The binder covers a mostly helical patch of the sulfurtransferase TusA from Rhodobacterales, where exposed leucines and a proline lie beside positively charged lysines and an arginine.

Target sequence: MDSVETIDATGLLCPLPVLKLRKRLKSLAPGDCIEMLADDPAAIVDVPHFCTEAGHELLAATEKSGVQVYIVRKAVADIPTP

Starting nanobody sequence: QVKLQESGGGLVQPGGSLRLSCASSVPLDIFNENGWYRQAPGKQRELVAGISDGGSTNYADSVKGRFTISRDDAKNTVFLQMNSLTTEDTAVYYCNAGFSDERIRYDLWGQGTQVTVSS

A model of the two together, with the target as the first chain:
């Protein structure tokens, strides 16, 4: 069972959480998952919009005690060419 | 609130050196481009030096061989080492942190630090 990498975007305001997520996803293989923590209220809207725009799958979006938790899977259709 | 804070400017004689620092309140690895720009009175802001997150650098022709840009992700700081300064280098120097890809561009700017080269 592969562990999911976690990136911490708490304390960051729009647009930085999505930029951090966008950048980290570029280094992952298609189908890989990543977890992001955030606490900017704008991320609630921004993360789903980013996933739709970039073609990534938002597997989970939860919130506990003011901390949002997103699980995102990198688009499988974004297959690298040699 | 994200901030870039320049420091290290000041008055220096021709032939002298200065080291500019740009501290970021957030991890610099969020961005994939960093740069130093300058603006002299009455002139447009111009690129002085840039560095990518892969470490590739580029310089304005007027500063090649004299200036060196570097980035220290652990310190969240970008540096500009400025050697062999001339009066033509007098300007306000601005730090930039950017993210750019095929779909978006985002730029963050510092407030600037004055460099004055005068005898």
């Amino acid at each position: 069972m592969d562990s999911v990498e976690t990136i911490d975007a708490t304390g960051l305001l729009c647009p930085l959480p999505v930029l951090k997520l966008r950048k980290r996803l570029k280094s992952l293989a298609p189908g890989d998952c990543i977890e992001m923590l955030a606490d900017d209220p704008a991320a609630i809207v921004d993360v789903p919009h980013f996933c739709t725009e970039a073609g990534h799958e938002l597997l989970a979006a939860t919130e506990k005690s003011g901390v949002q938790v997103y699980i995102v899977r990198k688009a499988v259709a974004d297959i690298p060419t040699p | 609130q994200v901030k870039l804070q320049e420091s290290g400017g000041g008055l220096v004689q021709p032939g002298g050196s200065l080291r500019l620092s740009c501290a970021s309140s957030v991890p610099l690895d969020i961005f994939n481009e960093n740069g130093w720009y300058r603006q002299a009175p009455g002139k447009q802001r111009e690129l002085v030096a840039g560095i990518s997150d892969g470490g590739s650098t580029n310089y304005a022709d007027s500063v090649k061989g004299r200036f060196t840009i570097s980035r220290d992700d652990a310190k969240n700081t970008v540096f500009l080492q400025m050697n062999s300064l001339t009066t033509e280098d007098t300007a306000v120097y601005y730090c930039n942190a950017g993210f750019s890809d095929e779909r978006i561009r985002y730029d963050l700017w510092g407030q600037g630090t004055q460099v004055t080269v005068s005898s």

Numbering runs sequentially along each chain rather than following an antibody scheme. The nanobody's binding loops supply most of the contacts: CDR1 around position 30, CDR2 at 53 and CDR3 around 99 to 106. All structures and binding effects here are computed, not measured, and may be mistaken. Each trial makes replacements in the best binder so far, called the parent.

## Trial 1: positions 29 and 106

Q: Binder D29 makes a backbone hydrogen bond with target K23, and Y106 rests on target P15 and L19. What follows from D to E at position 29 and Y to E at position 106?

A: A large predicted loss, with no reliable binding pose. Putting a charge against a nonpolar patch is a plausible cause. The starting design remains the parent.

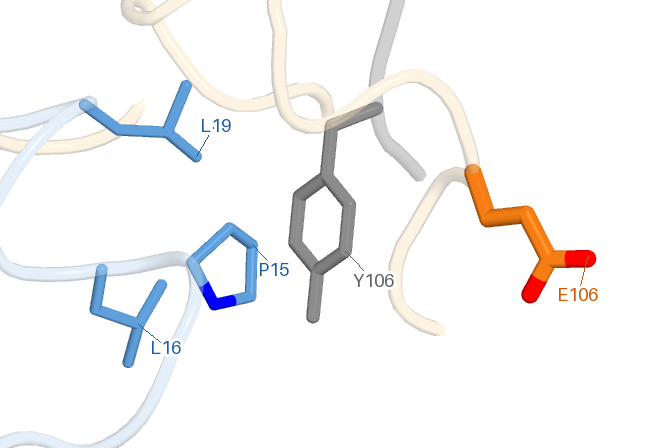
Y to E at position 106, overlaid on the parent's pose, with the old side chain gray, the new one orange and target P15, L16 and L19 blue. These views use one predicted model apiece and draw its polar contacts as dashes; the discussion ignores those that don't recur across predictions.

## Trial 2: positions 32 and 103

Q: Binder N32 grazes target K23, while R103 forms a salt bridge with target E53. How do N to F at position 32 and R to Y at position 103 fare?

A: The pair is predicted to strengthen binding, and this design becomes the parent. F32 lies against target K23 and K26, while Y103 only brushes target R22. Covering the lysines' hydrocarbon stems may outweigh losing the E53 bridge, along with the contacts of binder I30 with target L12 and F31 with target L16, and the D101 bridge to target K26.

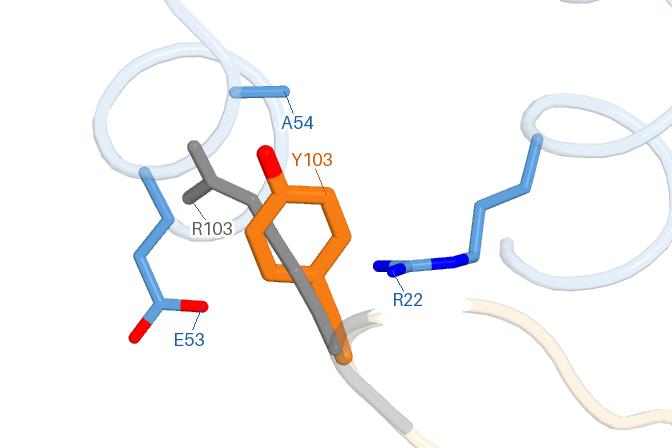
R to Y at position 103, near target R22, E53 and A54.

## Trial 3: positions 99 and 104

Q: In CDR3, F99 sits against target L19, R22 and K23, and I104 against R22. What about F to L at position 99 with I to P at position 104?

A: This is predicted to be severely damaging, and no dependable complex emerges. Leucine offers less surface than the ring, and proline may distort the loop.

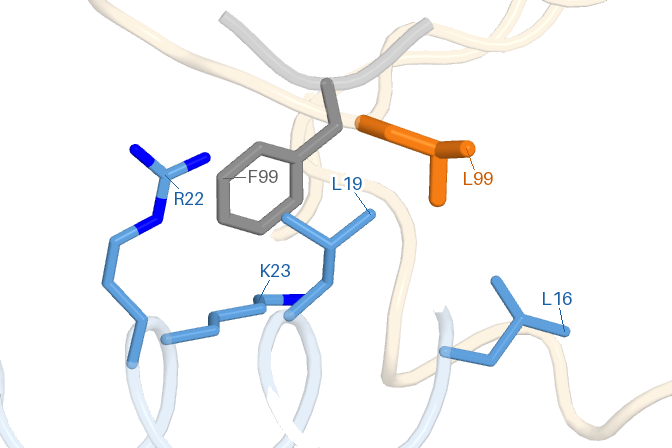
F to L at position 99, among target L16, L19, R22 and K23.

## Trial 4: positions 30 and 31

Q: In CDR1, I30 touches target L19 and K20, and F31 has a backbone hydrogen bond with target K23. What comes of I to V at position 30 and F to L at position 31?

A: Predicted binding weakens sharply, leaving the pose uncertain. Both side chains stay hydrophobic but shrink, so their bulk may help seat the loop.

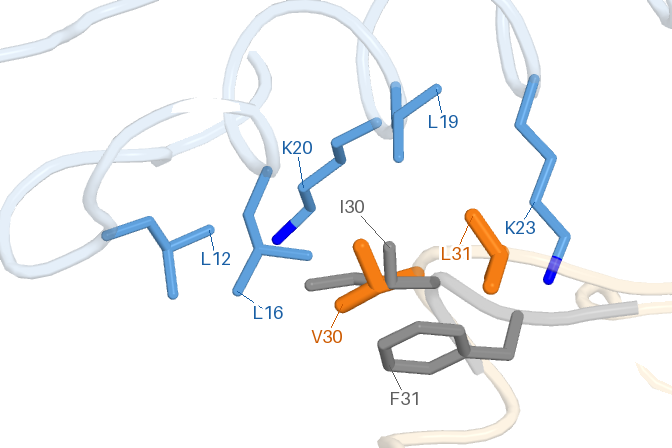
I to V at position 30 and F to L at position 31, with target L12, L16, L19, K20 and K23.

## Trial 5: positions 103 and 104

Q: Binder Y103 skims target R22, and I104 presses on it. What happens with Y to W at position 103 and I to W at position 104?

A: The variant underperforms in silico and is dropped. W103 still only skims R22, while W104 reaches target L19 as well as R22. These contacts do not explain the decline.

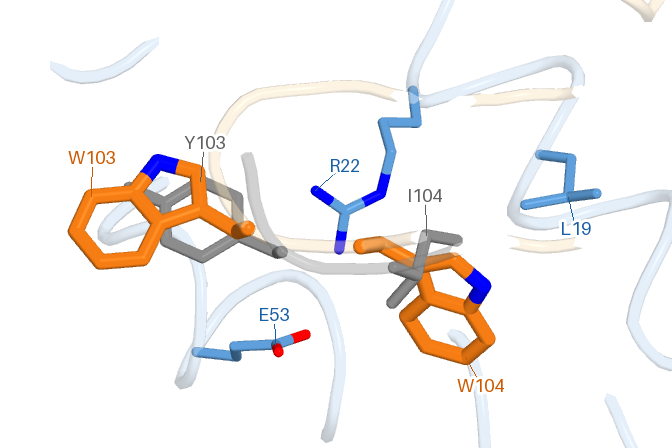
Y to W at position 103 and I to W at position 104, beside target L19, R22 and E53.

## Trial 6: positions 32 and 106

Q: Binder F32 covers target K23 and K26, and Y106 covers target P15 and L19. How does binding respond to F to E at position 32 and Y to F at position 106?

A: It is predicted to diminish greatly, and the binder cannot be placed reliably. Glutamate might pair with lysine, but lost packing, the missing tyrosine hydroxyl or both may matter more.

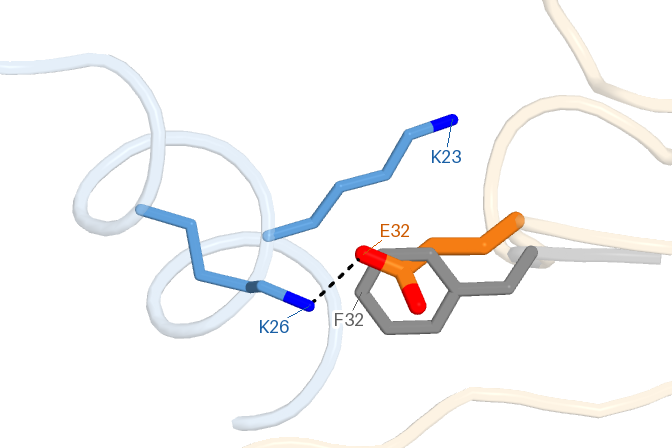
F to E at position 32, beside target K23 and K26.

## Trial 7: positions 31 and 99

Q: Binder F31 shares a backbone hydrogen bond with target K23, and F99 contacts target L19, R22 and K23. What do F to W at position 31 and F to L at position 99 do?

A: They bring a heavy predicted loss and no trustworthy pose. Leucine at 99 again accompanies a decline, which suggests the ring matters, although neither trial isolates it.

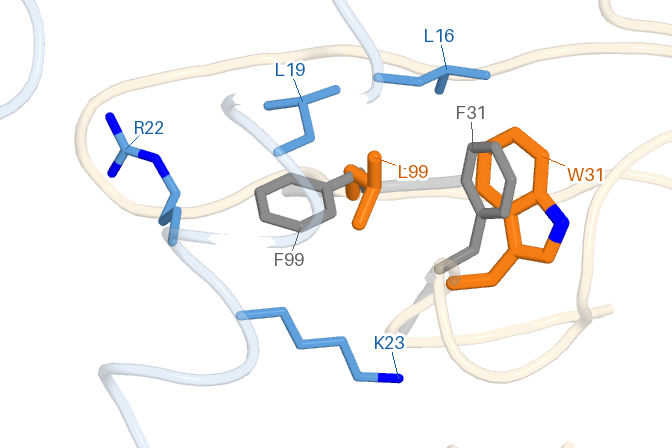
F to W at position 31 and F to L at position 99, with target L16, L19, R22 and K23.

## Trial 8: positions 53 and 101

Q: Binder D53 and D101 form salt bridges with target K23 and R22, respectively. What is the effect of D to L at position 53 and D to L at position 101?

A: Binding is predicted to be far weaker, with no settled arrangement. Leucine cannot form salt bridges, so this basic surface probably loses useful charge partners.

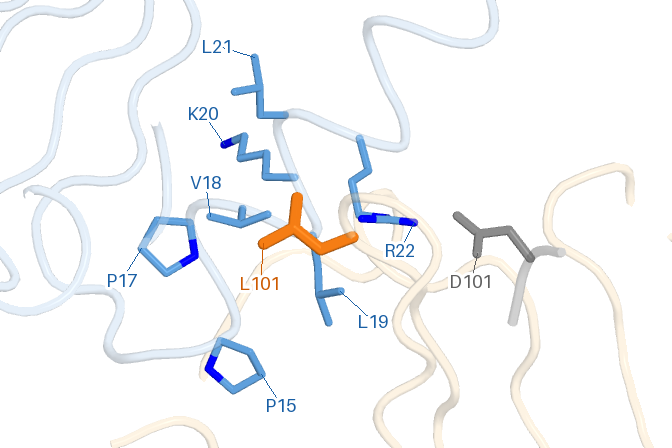
D to L at position 101, overlaid on the parent's pose near target V18, L19 and R22.

## Trial 9: positions 29 and 101

Q: Binder D29 has a backbone hydrogen bond with target K23, and D101 pairs with target R22. What about D to E at position 29 and D to E at position 101?

A: The pair is predicted to be highly damaging, and its pose is unresolved. Charge is conserved, so the extra carbon in either side chain may upset the local geometry.

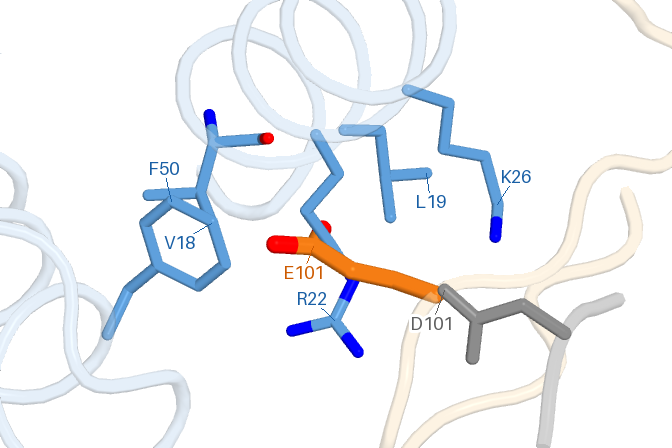
D to E at position 101, overlaid on the parent's pose near target R22, K26 and F50.

## Trial 10: positions 104 and 106

Q: Binder I104 leans on target R22, and Y106 on target P15 and L19. How do I to W at position 104 and Y to W at position 106 perform?

A: They underperform badly in silico, giving no credible pose. Tryptophan at 104 still allows a modelled complex in trial 5, so crowding from W106, or from the combination, seems likely.

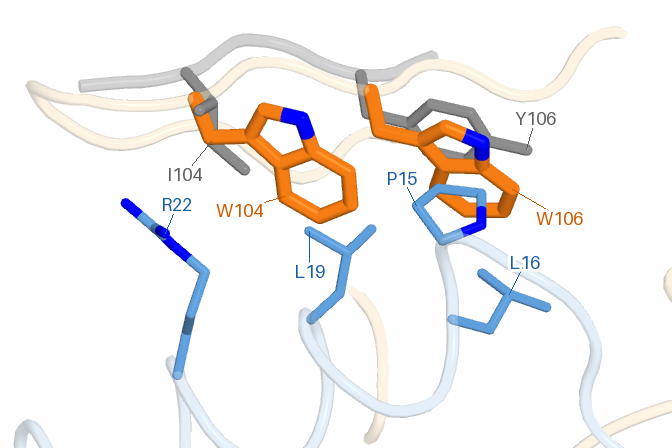
I to W at position 104 and Y to W at position 106, overlaid on the parent's pose by target P15, L16, L19 and R22.

## Trial 11: positions 32 and 101

Q: Binder F32 lies along target K23 and K26, and D101 bridges to target R22. What results from F to W at position 32 and D to E at position 101?

A: A steep predicted loss, without a clear binding mode. Each replacement keeps its chemical class but grows, hinting that room is limited at one or both sites.

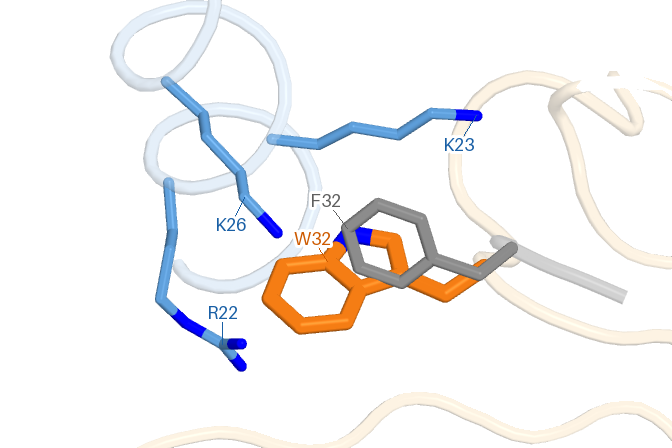
F to W at position 32, near target R22, K23 and K26.

## Trial 12: positions 103 and 104

Q: Binder Y103 lightly contacts target R22, while I104 rests against it. What follows from Y to D at position 103 and I to R at position 104?

A: Binding is predicted to weaken drastically, and new contacts cannot be assigned. Arginine at 104 may repel target R22, outweighing any attraction from the aspartate.

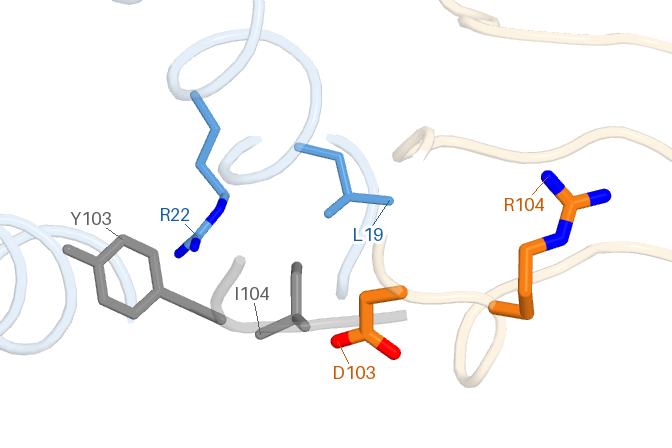
Y to D at position 103 and I to R at position 104, overlaid on the parent's pose by target L19 and R22.

## Trial 13: positions 53 and 106

Q: Binder D53 pairs with target K23, and Y106 sits over target P15 and L19. What happens with D to W at position 53 and Y to P at position 106?

A: The variant falls far behind in silico, with no convincing pose. Removing a salt bridge, losing an aromatic ring and constraining the backbone could each contribute.

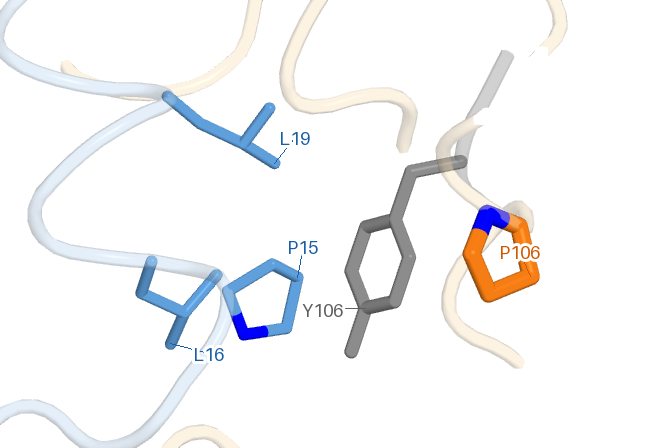
Y to P at position 106, overlaid on the parent's pose near target P15, L16 and L19.

## Trial 14: positions 32 and 103

Q: Binder F32 contacts target K23 and K26, and Y103 just reaches target R22. What comes of F to L at position 32 and Y to L at position 103?

A: A predicted gain, making this the new parent. L32 keeps only target K23, but L103 nestles against target R22, F50, E53 and A54. Binder I30 adds target L12 and L16, and binder D53 now also packs against K23. The fit of L103 is a likely reason, though the two replacements cannot be separated.

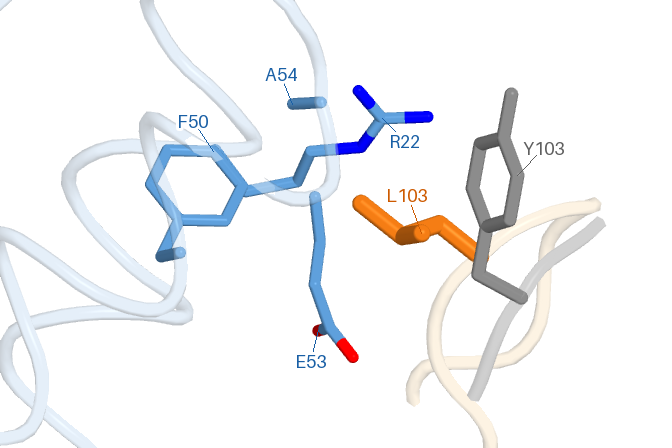
Y to L at position 103, with target R22, F50, E53 and A54.

## Trial 15: positions 104 and 106

Q: Binder I104 now touches target L19 and R22, and Y106 touches target P15 and L19. How do I to L at position 104 and Y to R at position 106 fare?

A: They are predicted to be very damaging, and the pose is indeterminate. Arginine probably suits the nonpolar patch poorly, and leucine's different branching may add to the cost.

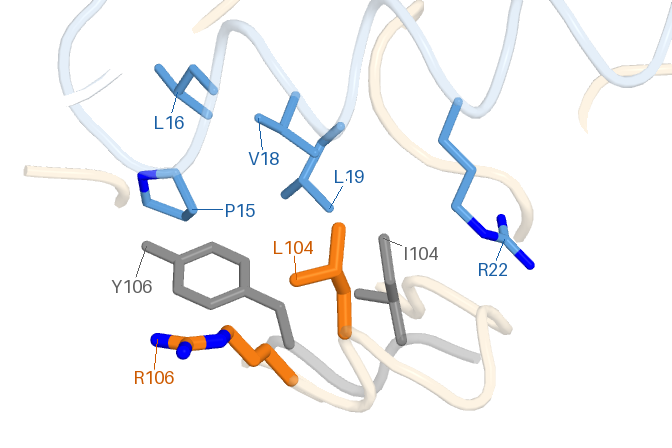
I to L at position 104 and Y to R at position 106, by target P15, L16, V18, L19 and R22.

## Trial 16: positions 32 and 106

Q: Binder L32 meets target K23, and Y106 meets target P15 and L19. What about L to A at position 32 and Y to D at position 106?

A: Predicted binding diminishes sharply, with no well-defined complex. Both replacements remove packing surface, and burying aspartate against hydrophobic residues is likely costly.

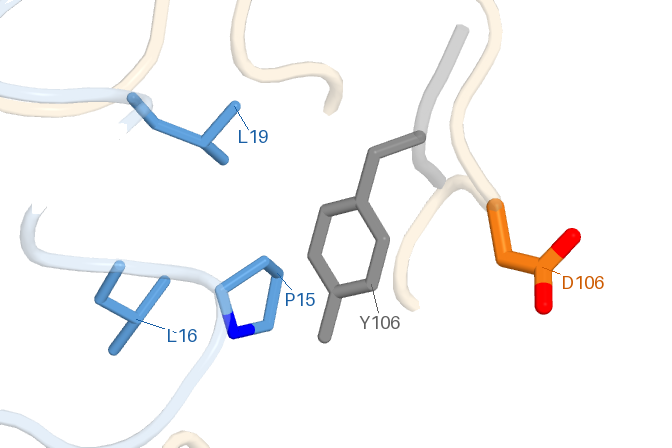
Y to D at position 106, overlaid on the parent's pose beside target P15, L16 and L19.

## Trial 17: positions 32 and 103

Q: Binder L32 rests on target K23, and L103 on target R22, F50, E53 and A54. What do L to N at position 32 and L to V at position 103 do?

A: They cause a large predicted loss. N32 merely grazes K23, and V103 only brushes R22. Binder E102 switches its salt bridge from target R22 to K26, while binder D53 and I104 lose packing against target K23 and L19, respectively. Valine may be too short, and asparagine too polar, to stand in for leucine.

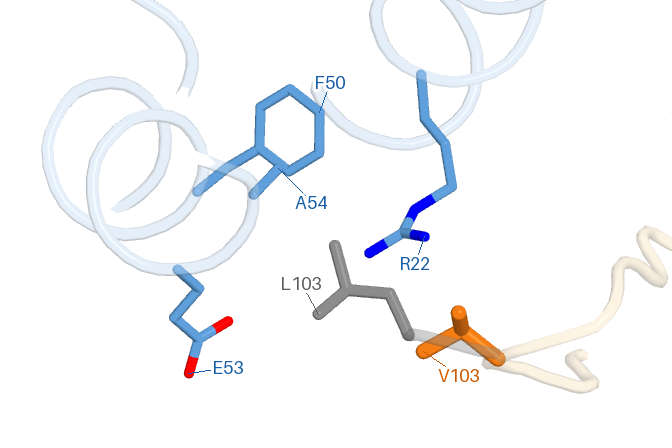
L to V at position 103, near target R22, F50, E53 and A54.

## Trial 18: positions 27 and 30

Q: In CDR1, P27 makes glancing contact with target L12, and I30 spans target L12, L16, L19 and K20. What results from P to S at position 27 and I to V at position 30?

A: The pair is predicted to weaken binding greatly. S27 has no lasting contact, V30 keeps only target K20, and binder L103 loses target F50 and E53, although binder D101 gains packing against target R22. A smaller side chain and a looser loop may shift the whole interface.

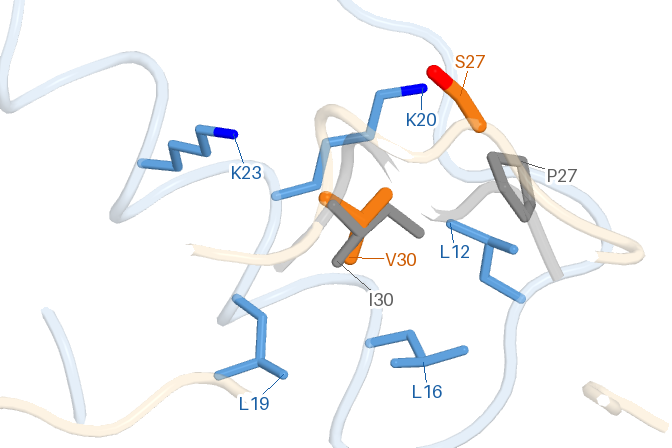
P to S at position 27 and I to V at position 30, with target L12, L16, L19, K20 and K23.

## What the target wants

The best design comes from trial 14 and far outperforms the start in silico, with a confidently modelled interface. Its net replacements are N to L at position 32 and R to L at position 103.

Final sequence: QVKLQESGGGLVQPGGSLRLSCASSVPLDIFLENGWYRQAPGKQRELVAGISDGGSTNYADSVKGRFTISRDDAKNTVFLQMNSLTTEDTAVYYCNAGFSDELIRYDLWGQGTQVTVSS

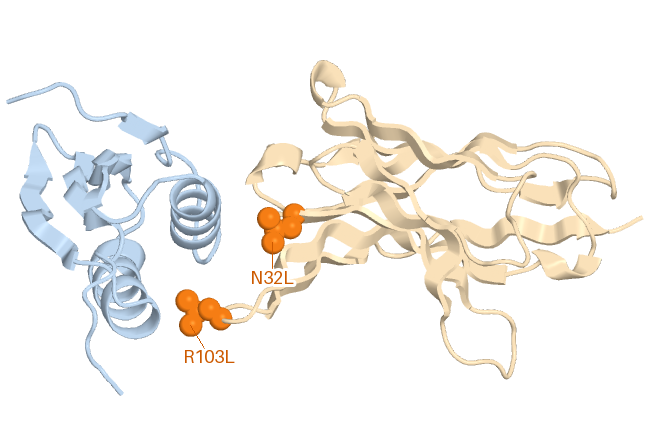
The final complex, with the target pale blue, the binder pale orange and side chains that differ from the start as orange spheres.

The predictions favor hydrophobic cover over target L12, P15, L16 and L19, supplied by binder V26, I30, F31, F99, I104 and Y106. They also favor acidic partners for target R22, K23 and K26, supplied by binder D53, D101 and E102. Binder D29 and F31 add backbone hydrogen bonds with target K23. At binder positions 32 and 103, leucines are the best pairing tried, one lying along target K23 and the other reaching target F50 and A54.

Because replacements come in pairs, lessons about single positions remain inferences. The predictions disfavor shrinking binder I30, F99 or L103, putting charge or proline at 104 or 106, removing the acids at 53 and 101, and lengthening the aspartates at 29 and 101. Every variant that adds tryptophan underperforms in silico, so this surface appears to reward a close fit more than sheer bulk.